A conserved protein from Mycobacterium presents a chemically mixed site. Aromatic and aliphatic side chains lie beside charged ones, across strands, loops and helices, and a binder has to cover the greasy parts without leaving polar groups buried and unpaired.

The target sequence was: MWAGYRWAMSVELTQEVSARLTSDLYGWLTTVARSGQPVPRLVWFYFDGTDLTVYSMPQAAKVAHITAHPQVSLNLDSDGNGAGIIVVGGTAAVVATDVDCRDDAPYWAKYREDAAKFGLTEAIAAYSTRLKITPTRVWTTPTG

The starting design, a helical minibinder of 63 residues, was: MTEEEREDEILDLVADNPKTLMTYFLDEFMKEAKTEEEKEAGKKKAHEAFMDYVERLKKYRAR

Folding the sequences together gives this model.
Amino acid sequence: MWAGYRWAMSVELTQEVSARLTSDLYGWLTTVARSGQPVPRLVWFYFDGTDLTVYSMPQAAKVAHITAHPQVSLNLDSDGNGAGIIVVGGTAAVVATDVDCRDDAPYWAKYREDAAKFGLTEAIAAYSTRLKITPTRVWTTPTG
Amino acid sequence: MTEEEREDEILDLVADNPKTLMTYFLDEFMKEAKTEEEKEAGKKKAHEAFMDYVERLKKYRAR
Repeated sequence: MWAGYRWAMSVELTQEVSARLTSDLYGWLTTVARSGQPVPRLVWFYFDGTDLTVYSMPQAAKVAHITAHPQVSLNLDSDGNGAGIIVVGGTAAVVATDVDCRDDAPYWAKYREDAAKFGLTEAIAAYSTRLKITPTRVWTTPTG
Repeated sequence: MTEEEREDEILDLVADNPKTLMTYFLDEFMKEAKTEEEKEAGKKKAHEAFMDYVERLKKYRAR
């Protein structure tokens, strides 16, 4: 039983990183286009303590990107002063299609209030492709 | 690049986050709304634009 688990195992996250991944509403998900171009975009995400879940429109470019090149990065906002940096490196995969994110109770608990505030409660059904991001690396700086 | 092609690239960029996409349309259709009736009409138009964008994306998948 040698180190095969090292490549498949999730990275150990500090309590502080896990708290930020739990509470922050937005992350910048960077995928790599077929051209090699990194493409960041803002996403909603849910962190379950091990993996992150993102729901996407099926036709979104990020779905095609991760299918061809699964390595991704997700970073949170800084503290506004160039500190409090959290960057997660990992892999992404499509894990379900044609699903309703509102049936994902923990995900929906995180976002239902904001969805209602912005008139999205029904429209969010368009985000029917579930992506799973498996963290493998984390870079952090202290809060300032 | 045409103005329509540039607008489609902007929408593709903001569509990855549902609140960002809806905010884009809300800003467009409510920027001059003052009465509650005008605000409700703008919200309805923003929702319709959101769903129209979703339908346009489905058509591009055929390529």

All structures and binding outcomes here were computed predictions, and none was measured. Each candidate was made from the best design up to that point, the working design, and compared with it.

## Candidate 1: Arg61 to Tyr

Arg61, in the binder's third helix, lay against target Gln59 and hydrogen-bonded to its backbone. With Tyr introduced, the predicted affinity fell, and Arg stayed. The variant could not be placed reliably on the target, so it is only an inference that a stiff ring failed to reproduce arginine's reach to that backbone.

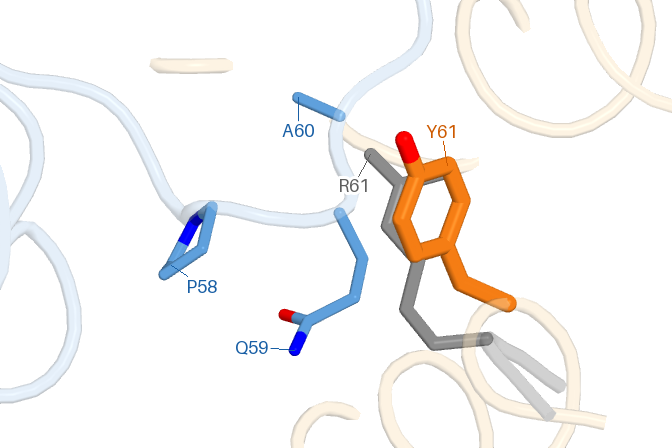
Arg61 to Tyr, laid onto the earlier pose near target Pro58, Gln59 and Ala60, with the old side chain gray, the new one orange and target residues blue. Each close-up shows one of several predicted models, with close polar atoms joined by dashes; the discussion ignores those that don't recur across predictions.

## Candidate 2: Leu21 to Phe

Leu21, in the binder's second helix, only grazed target Met57 and Tyr127. When Phe was introduced, the modelled complex was weaker, and the mutation was dropped. No dependable pose emerged to explain this, though the larger ring may have lacked room.

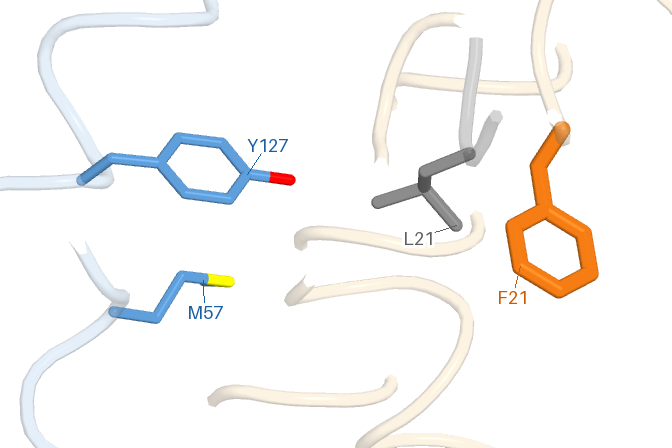
Leu21 to Phe, with target Met57 and Tyr127.

## Candidate 3: Val54 to Pro

Val54, in the binder's third helix, rested on target Met57 and Ala126. Under the mutation to Pro, predicted binding was better, and this became the working design. Pro54 kept the contact with target Met57, while binder Arg61 gained one with target Ala61. Proline usually strains a helix because it lacks an amide hydrogen, but here a small bend may have seated the helix end more favorably.

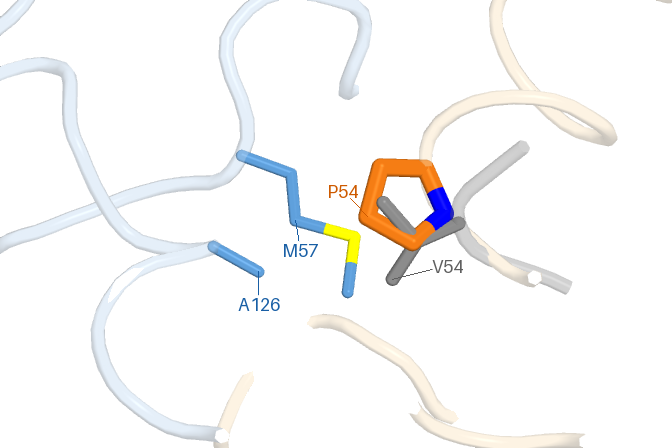
Val54 to Pro, with target Met57 and Ala126.

## Candidate 4: Glu7 to Gln and Arg61 to Leu

Glu7, in the binder's first helix, brushed target Arg34, Ala64 and His65, while Arg61 bonded to the target's Gln59 backbone and touched its Ala61. Once Gln and Leu were in place, the binder was predicted to bind more loosely, and neither was kept. Gln7 had no lasting contact. Leu61 still touched target Gln59, but its side chain cannot hydrogen-bond, and binder Pro18 and Leu57 lost target Leu120 and Met57, respectively. The missing bond is a plausible cause, although the two mutations were not separated.

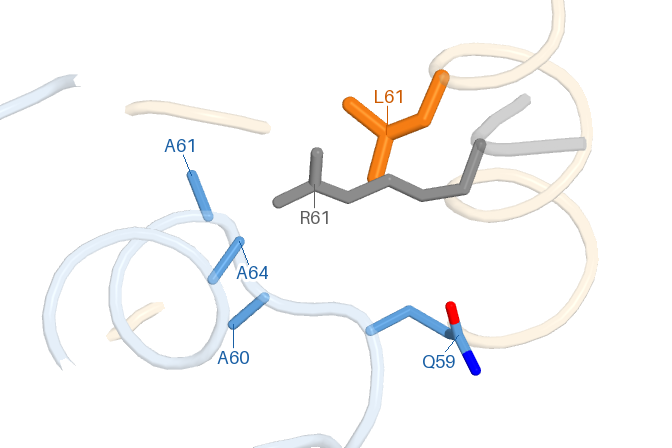
Arg61 to Leu, with target Gln59, Ala60, Ala61 and Ala64.

## Candidate 5: Leu57 to Arg

Leu57, in the binder's third helix, sat against target Met57 and Gln59. The Arg variant was computed to be roughly affinity-preserving, and the working design kept Leu. Arg57 gave up target Met57 and bonded to the Gln59 backbone, while binder Arg61 lost its own bond there and its contact with target Ala61. One arginine seems merely to have taken over the other's job.

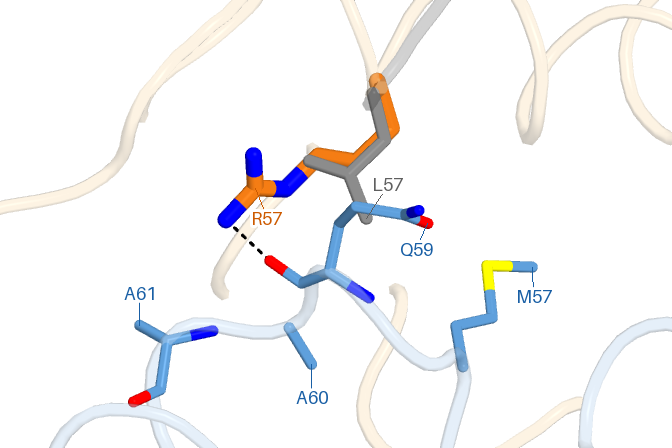
Leu57 to Arg, with target Met57, Gln59, Ala60 and Ala61.

## Candidate 6: Glu4 to Leu and Arg61 to Glu

Glu4, in the binder's first helix, touched target Ser35, and Arg61 held the target's Gln59 backbone. With Leu and Glu introduced, the predicted affinity fell, and both were discarded. Leu4 found no stable partner, Glu61 hardly reached target Gln59, and binder Asn17 lost target Val43. A carboxylate cannot donate a hydrogen bond to a backbone carbonyl, which fits the other losses at position 61, though Leu4 may share the blame.

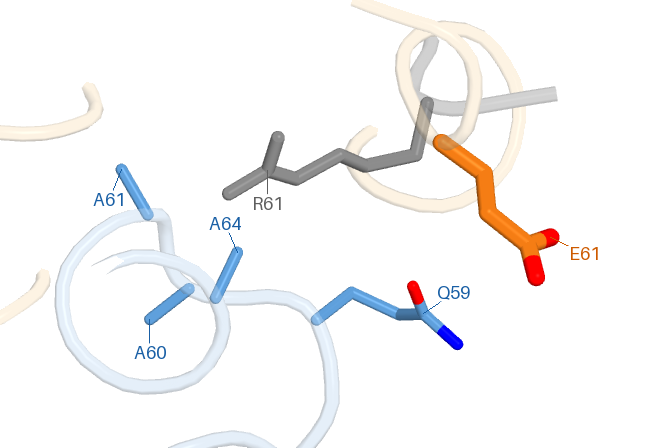
Arg61 to Glu, with target Gln59, Ala60, Ala61 and Ala64.

## Candidate 7: Glu28 to Lys

Glu28, in the binder's second helix, had no consistent contact with the target. When Lys was introduced, the modelled complex was tighter, and the mutation was carried forward. Lys28 did not engage the target either. Elsewhere, binder Asn17 gained a backbone-to-backbone hydrogen bond with target Leu42 but lost Val43, and binder Pro18 lost target Leu120. The charge reversal may have acted indirectly, as no local contact explains the gain.

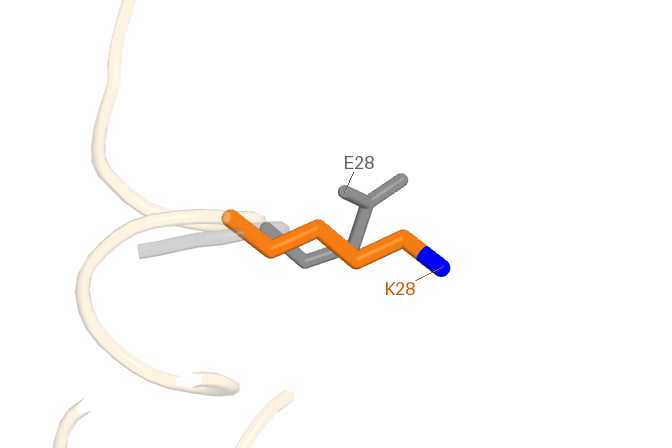
Glu28 to Lys, with no target residue near enough to draw.

## Candidate 8: Tyr53 to Leu

Tyr53, in the binder's third helix, leaned on target Met57. Under the mutation to Leu, predicted binding was worse, so Tyr remained. Leu53 still met target Met57, but binder Leu57 no longer did. Binder Asn17 also rearranged, trading target Tyr26 and its backbone pairing with Leu42 for other contacts. Aromatic rings pair well with methionine sulfur, and the smaller leucine probably supported this patch less well.

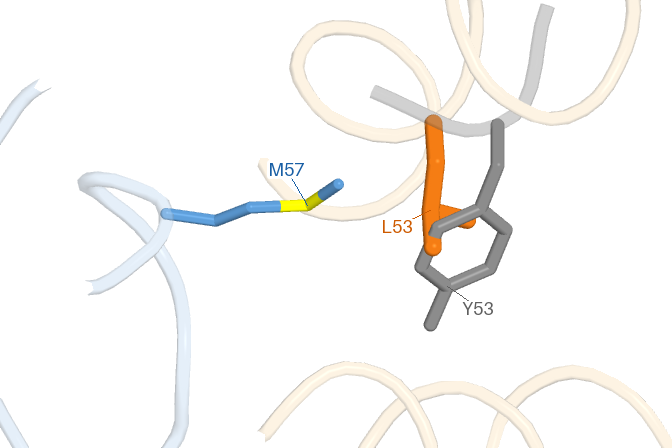
Tyr53 to Leu, with target Met57.

## Candidate 9: Leu57 to Phe

Binder Leu57 spanned target Met57 and Gln59. Once Phe replaced it, the binder was predicted to bind far more loosely, and Leu was retained. Phe57 touched target Gln59 and Ala60 but had left Met57. The flat ring apparently could not settle where the branched chain had, despite being hydrophobic too.

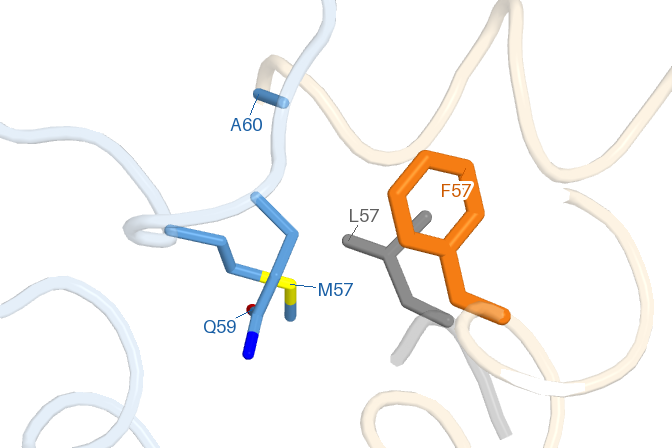
Leu57 to Phe, with target Met57, Gln59 and Ala60.

## Candidate 10: Thr23 to Leu

Thr23, in the binder's second helix, made no persistent target contact. The Leu variant was computed to be affinity-enhancing and became the working design. Leu23 reached target Phe118, and binder Lys19, a turn away, gained a salt bridge with target Asp114. The longer nonpolar side chain likely extended the hydrophobic contact and may have helped align that charge pair.

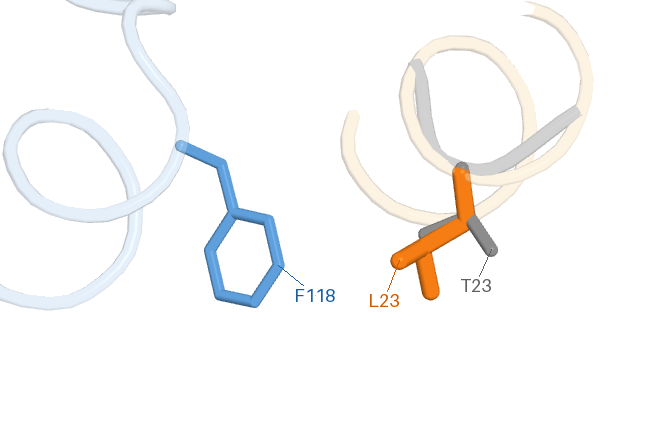
Thr23 to Leu, with target Phe118.

## Candidate 11: His47 to Tyr

His47, in the binder's third helix, just skimmed target Gly119. With Tyr introduced, the predicted affinity held about steady, and His stayed. Tyr47 made only glancing contact with target Gly119, Glu122 and Ala123, presumably burying too little surface to matter.

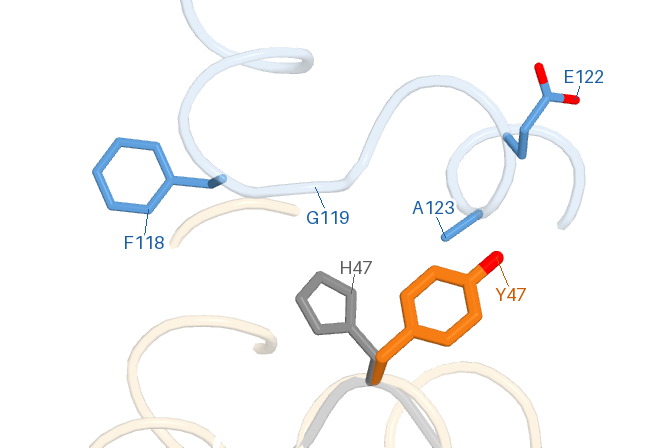
His47 to Tyr, with target Phe118, Gly119, Glu122 and Ala123.

## Candidate 12: Pro18 to Trp

Pro18, at the start of the binder's second helix, nestled among target Trp44, Ile124 and Tyr127. When Trp was introduced, the modelled complex was far weaker, and the candidate was rejected. Its pose was too uncertain to interpret, but an indole is probably too large for a space that suited proline.

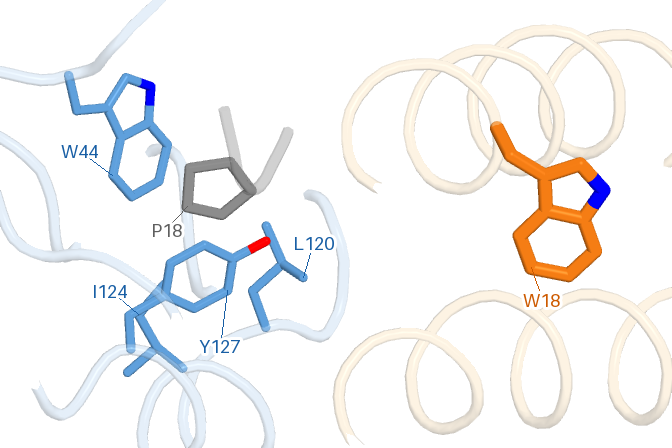
Pro18 to Trp, laid onto the earlier pose, with target Trp44, Leu120, Ile124 and Tyr127.

## Candidate 13: Asn17 to Ile

Asn17, in the loop between the binder's first two helices, lay on target Leu42 and paired with it backbone to backbone. Under the mutation to Ile, predicted binding was far worse, and Asn was kept. Ile17 touched target Tyr26, Leu42, Val43 and Trp44, yet the backbone bond was gone, as was the salt bridge from binder Asp16 to target Arg41. A beta-branched residue may have resisted the loop shape that asparagine allowed, a cost that broader packing did not repay.

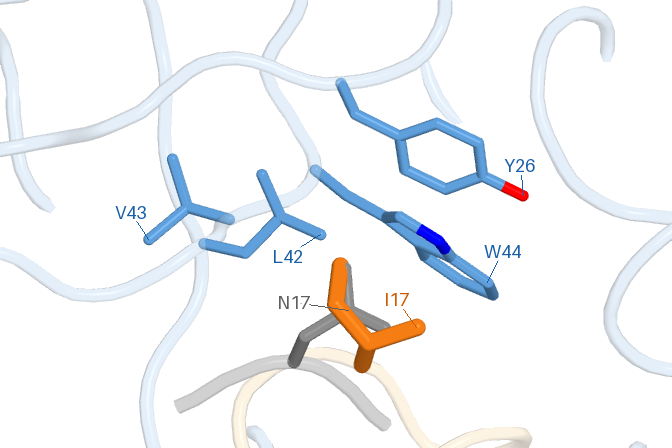
Asn17 to Ile, with target Tyr26, Leu42, Val43 and Trp44.

## Candidate 14: Lys58 to Asn

Lys58, in the binder's third helix, lay along target Gln59. Once Asn took its place, the binder was expected to bind more loosely, so Lys stayed. Asn58 scarcely reached target Gln59, suggesting that lysine's long chain had supplied useful packing.

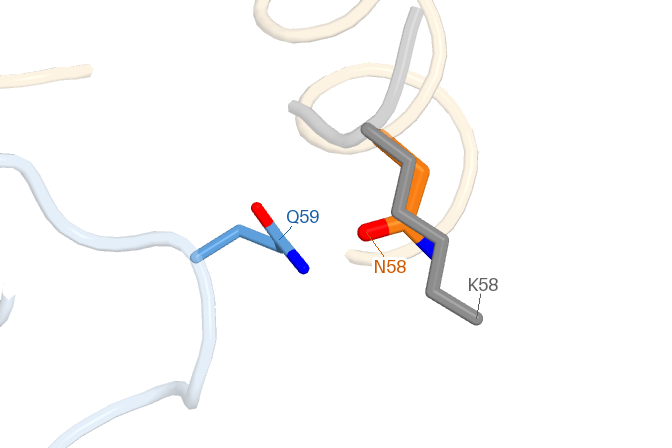
Lys58 to Asn, with target Gln59.

## Candidate 15: Met22 to Tyr and Met51 to Phe

Met22, in the binder's second helix, touched target Leu120, and Met51, in the third, touched target Ala123. The double variant was computed to be affinity-enhancing, and both mutations entered the working design. Tyr22 covered target Phe118 as well as Leu120, whereas Phe51 only brushed Ala123.

Farther off, binder Asp12 gained target Ala61, and binder Leu13 exchanged its packing against target Arg41 for a backbone hydrogen bond to it and a contact with Val39. Binder Ala15 lost its bond to target Tyr127, and binder Asp16 its packing against Arg41. The aromatic contact at position 22 is an attractive explanation, but neither mutation was tried alone.

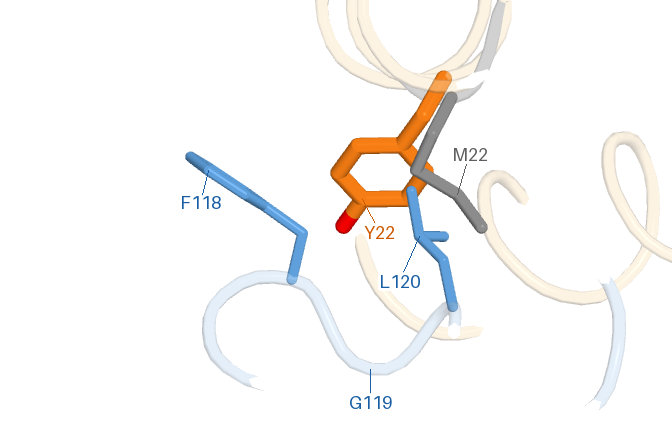
Met22 to Tyr, with target Phe118, Gly119 and Leu120.

## Candidate 16: Pro18 to Ala

Binder Pro18 still sat among target Trp44, Ile124 and Tyr127. With Ala introduced, the predicted affinity fell sharply, and Pro remained. Ala18 kept target Ile124 and Tyr127 but lost Trp44. Binder Asn17 lost its bond to the target's Leu42 backbone and its contact with Val43, and binder Leu13 lost target Val39. Since both larger and smaller residues did poorly, proline probably supplied a close fit and also steadied the adjoining loop.

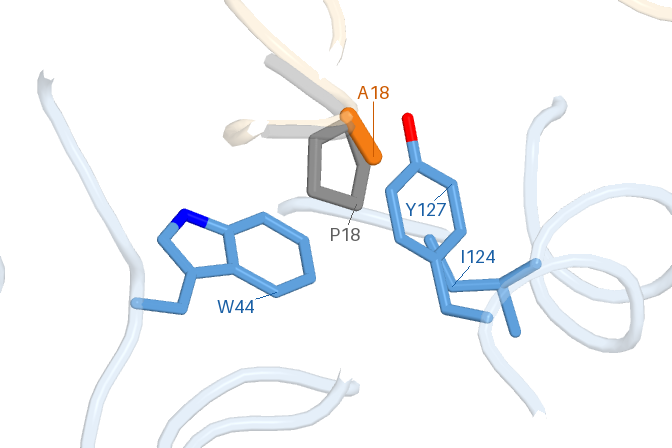
Pro18 to Ala, with target Trp44, Ile124 and Tyr127.

## Candidate 17: Lys19 to Trp and Leu57 to Trp

Lys19, in the binder's second helix, lay against target Tyr26, Trp44 and Phe118, with a hydrogen bond to Tyr26 and a salt bridge to Asp114. Binder Leu57 touched target Met57 and Gln59. When both became Trp, the modelled complex was far weaker, and neither was kept. There was no trustworthy pose to inspect. Losing lysine's charge or crowding either site could have been responsible.

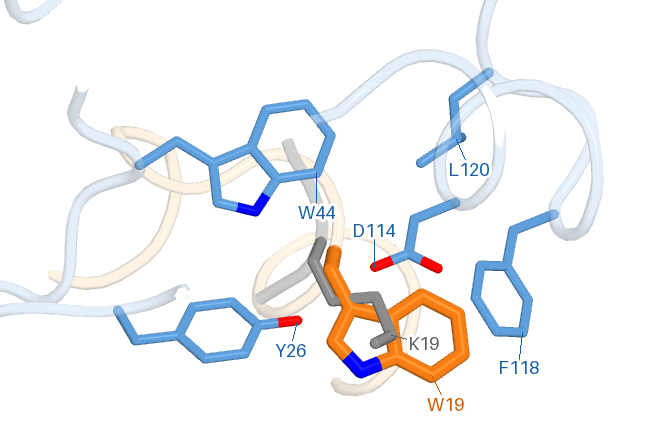
Lys19 to Trp, with target Tyr26, Trp44, Asp114, Phe118 and Leu120.

## Candidate 18: Leu57 to His

Binder Leu57 remained seated on target Met57 and Gln59. Under the mutation to His, predicted binding was far worse, and the working design stood. This variant also lacked a reliable placement. Every ring tried here came with a large loss while flexible Arg was tolerated, suggesting that shape mattered more than polarity.

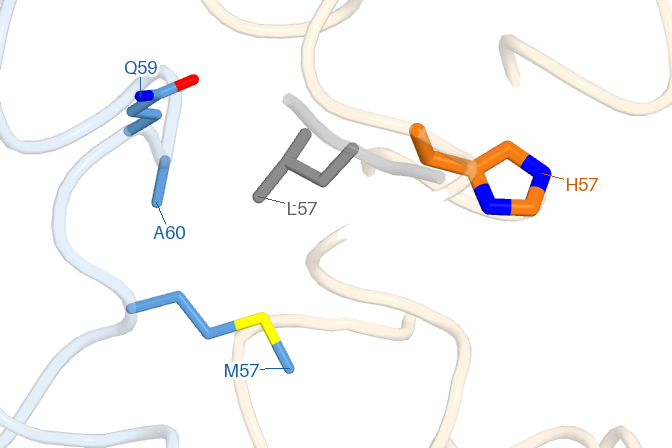
Leu57 to His, with target Met57, Gln59 and Ala60.

## The resulting design and the target's preferences

The best design overall was candidate 15, predicted to bind far better than the start and with a confidently modelled interface. It carried Met22 to Tyr, Thr23 to Leu, Glu28 to Lys, Met51 to Phe and Val54 to Pro.

Its sequence was: MTEEEREDEILDLVADNPKTLYLYFLDKFMKEAKTEEEKEAGKKKAHEAFFDYPERLKKYRAR

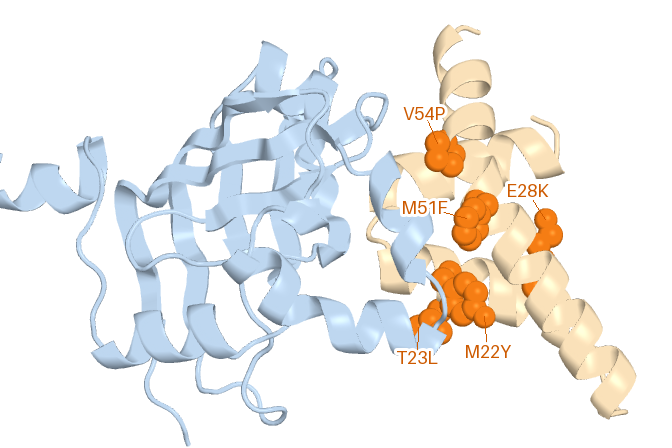
The whole final complex, with the target pale blue, the binder pale orange and side chains that differ from the start as orange spheres.

At the center of the interface, the predictions favored binder Asn17 for bonding to the target's Leu42 backbone, and a compact, rigid Pro18 against target Trp44, Ile124 and Tyr127. Binder Lys19, never varied alone, offered a long chain to the target's aromatics and a positive charge to its Asp114. Target Phe118 and Leu120 suited hydrophobic cover, supplied by Tyr22 and Phe50. Leu was also favored at position 23, although it was not among the final design's main contacts.

Along the third helix, the predictions favored aromatic Tyr53, Pro54 and aliphatic Leu57 around target Met57, with a long Lys58 and a hydrogen-bond-donating Arg61 near target Gln59. They argued against rings at position 57, Phe at 21, a larger or smaller residue at 18, and extra hydrophobic contact bought at the cost of the backbone hydrogen bond at 17.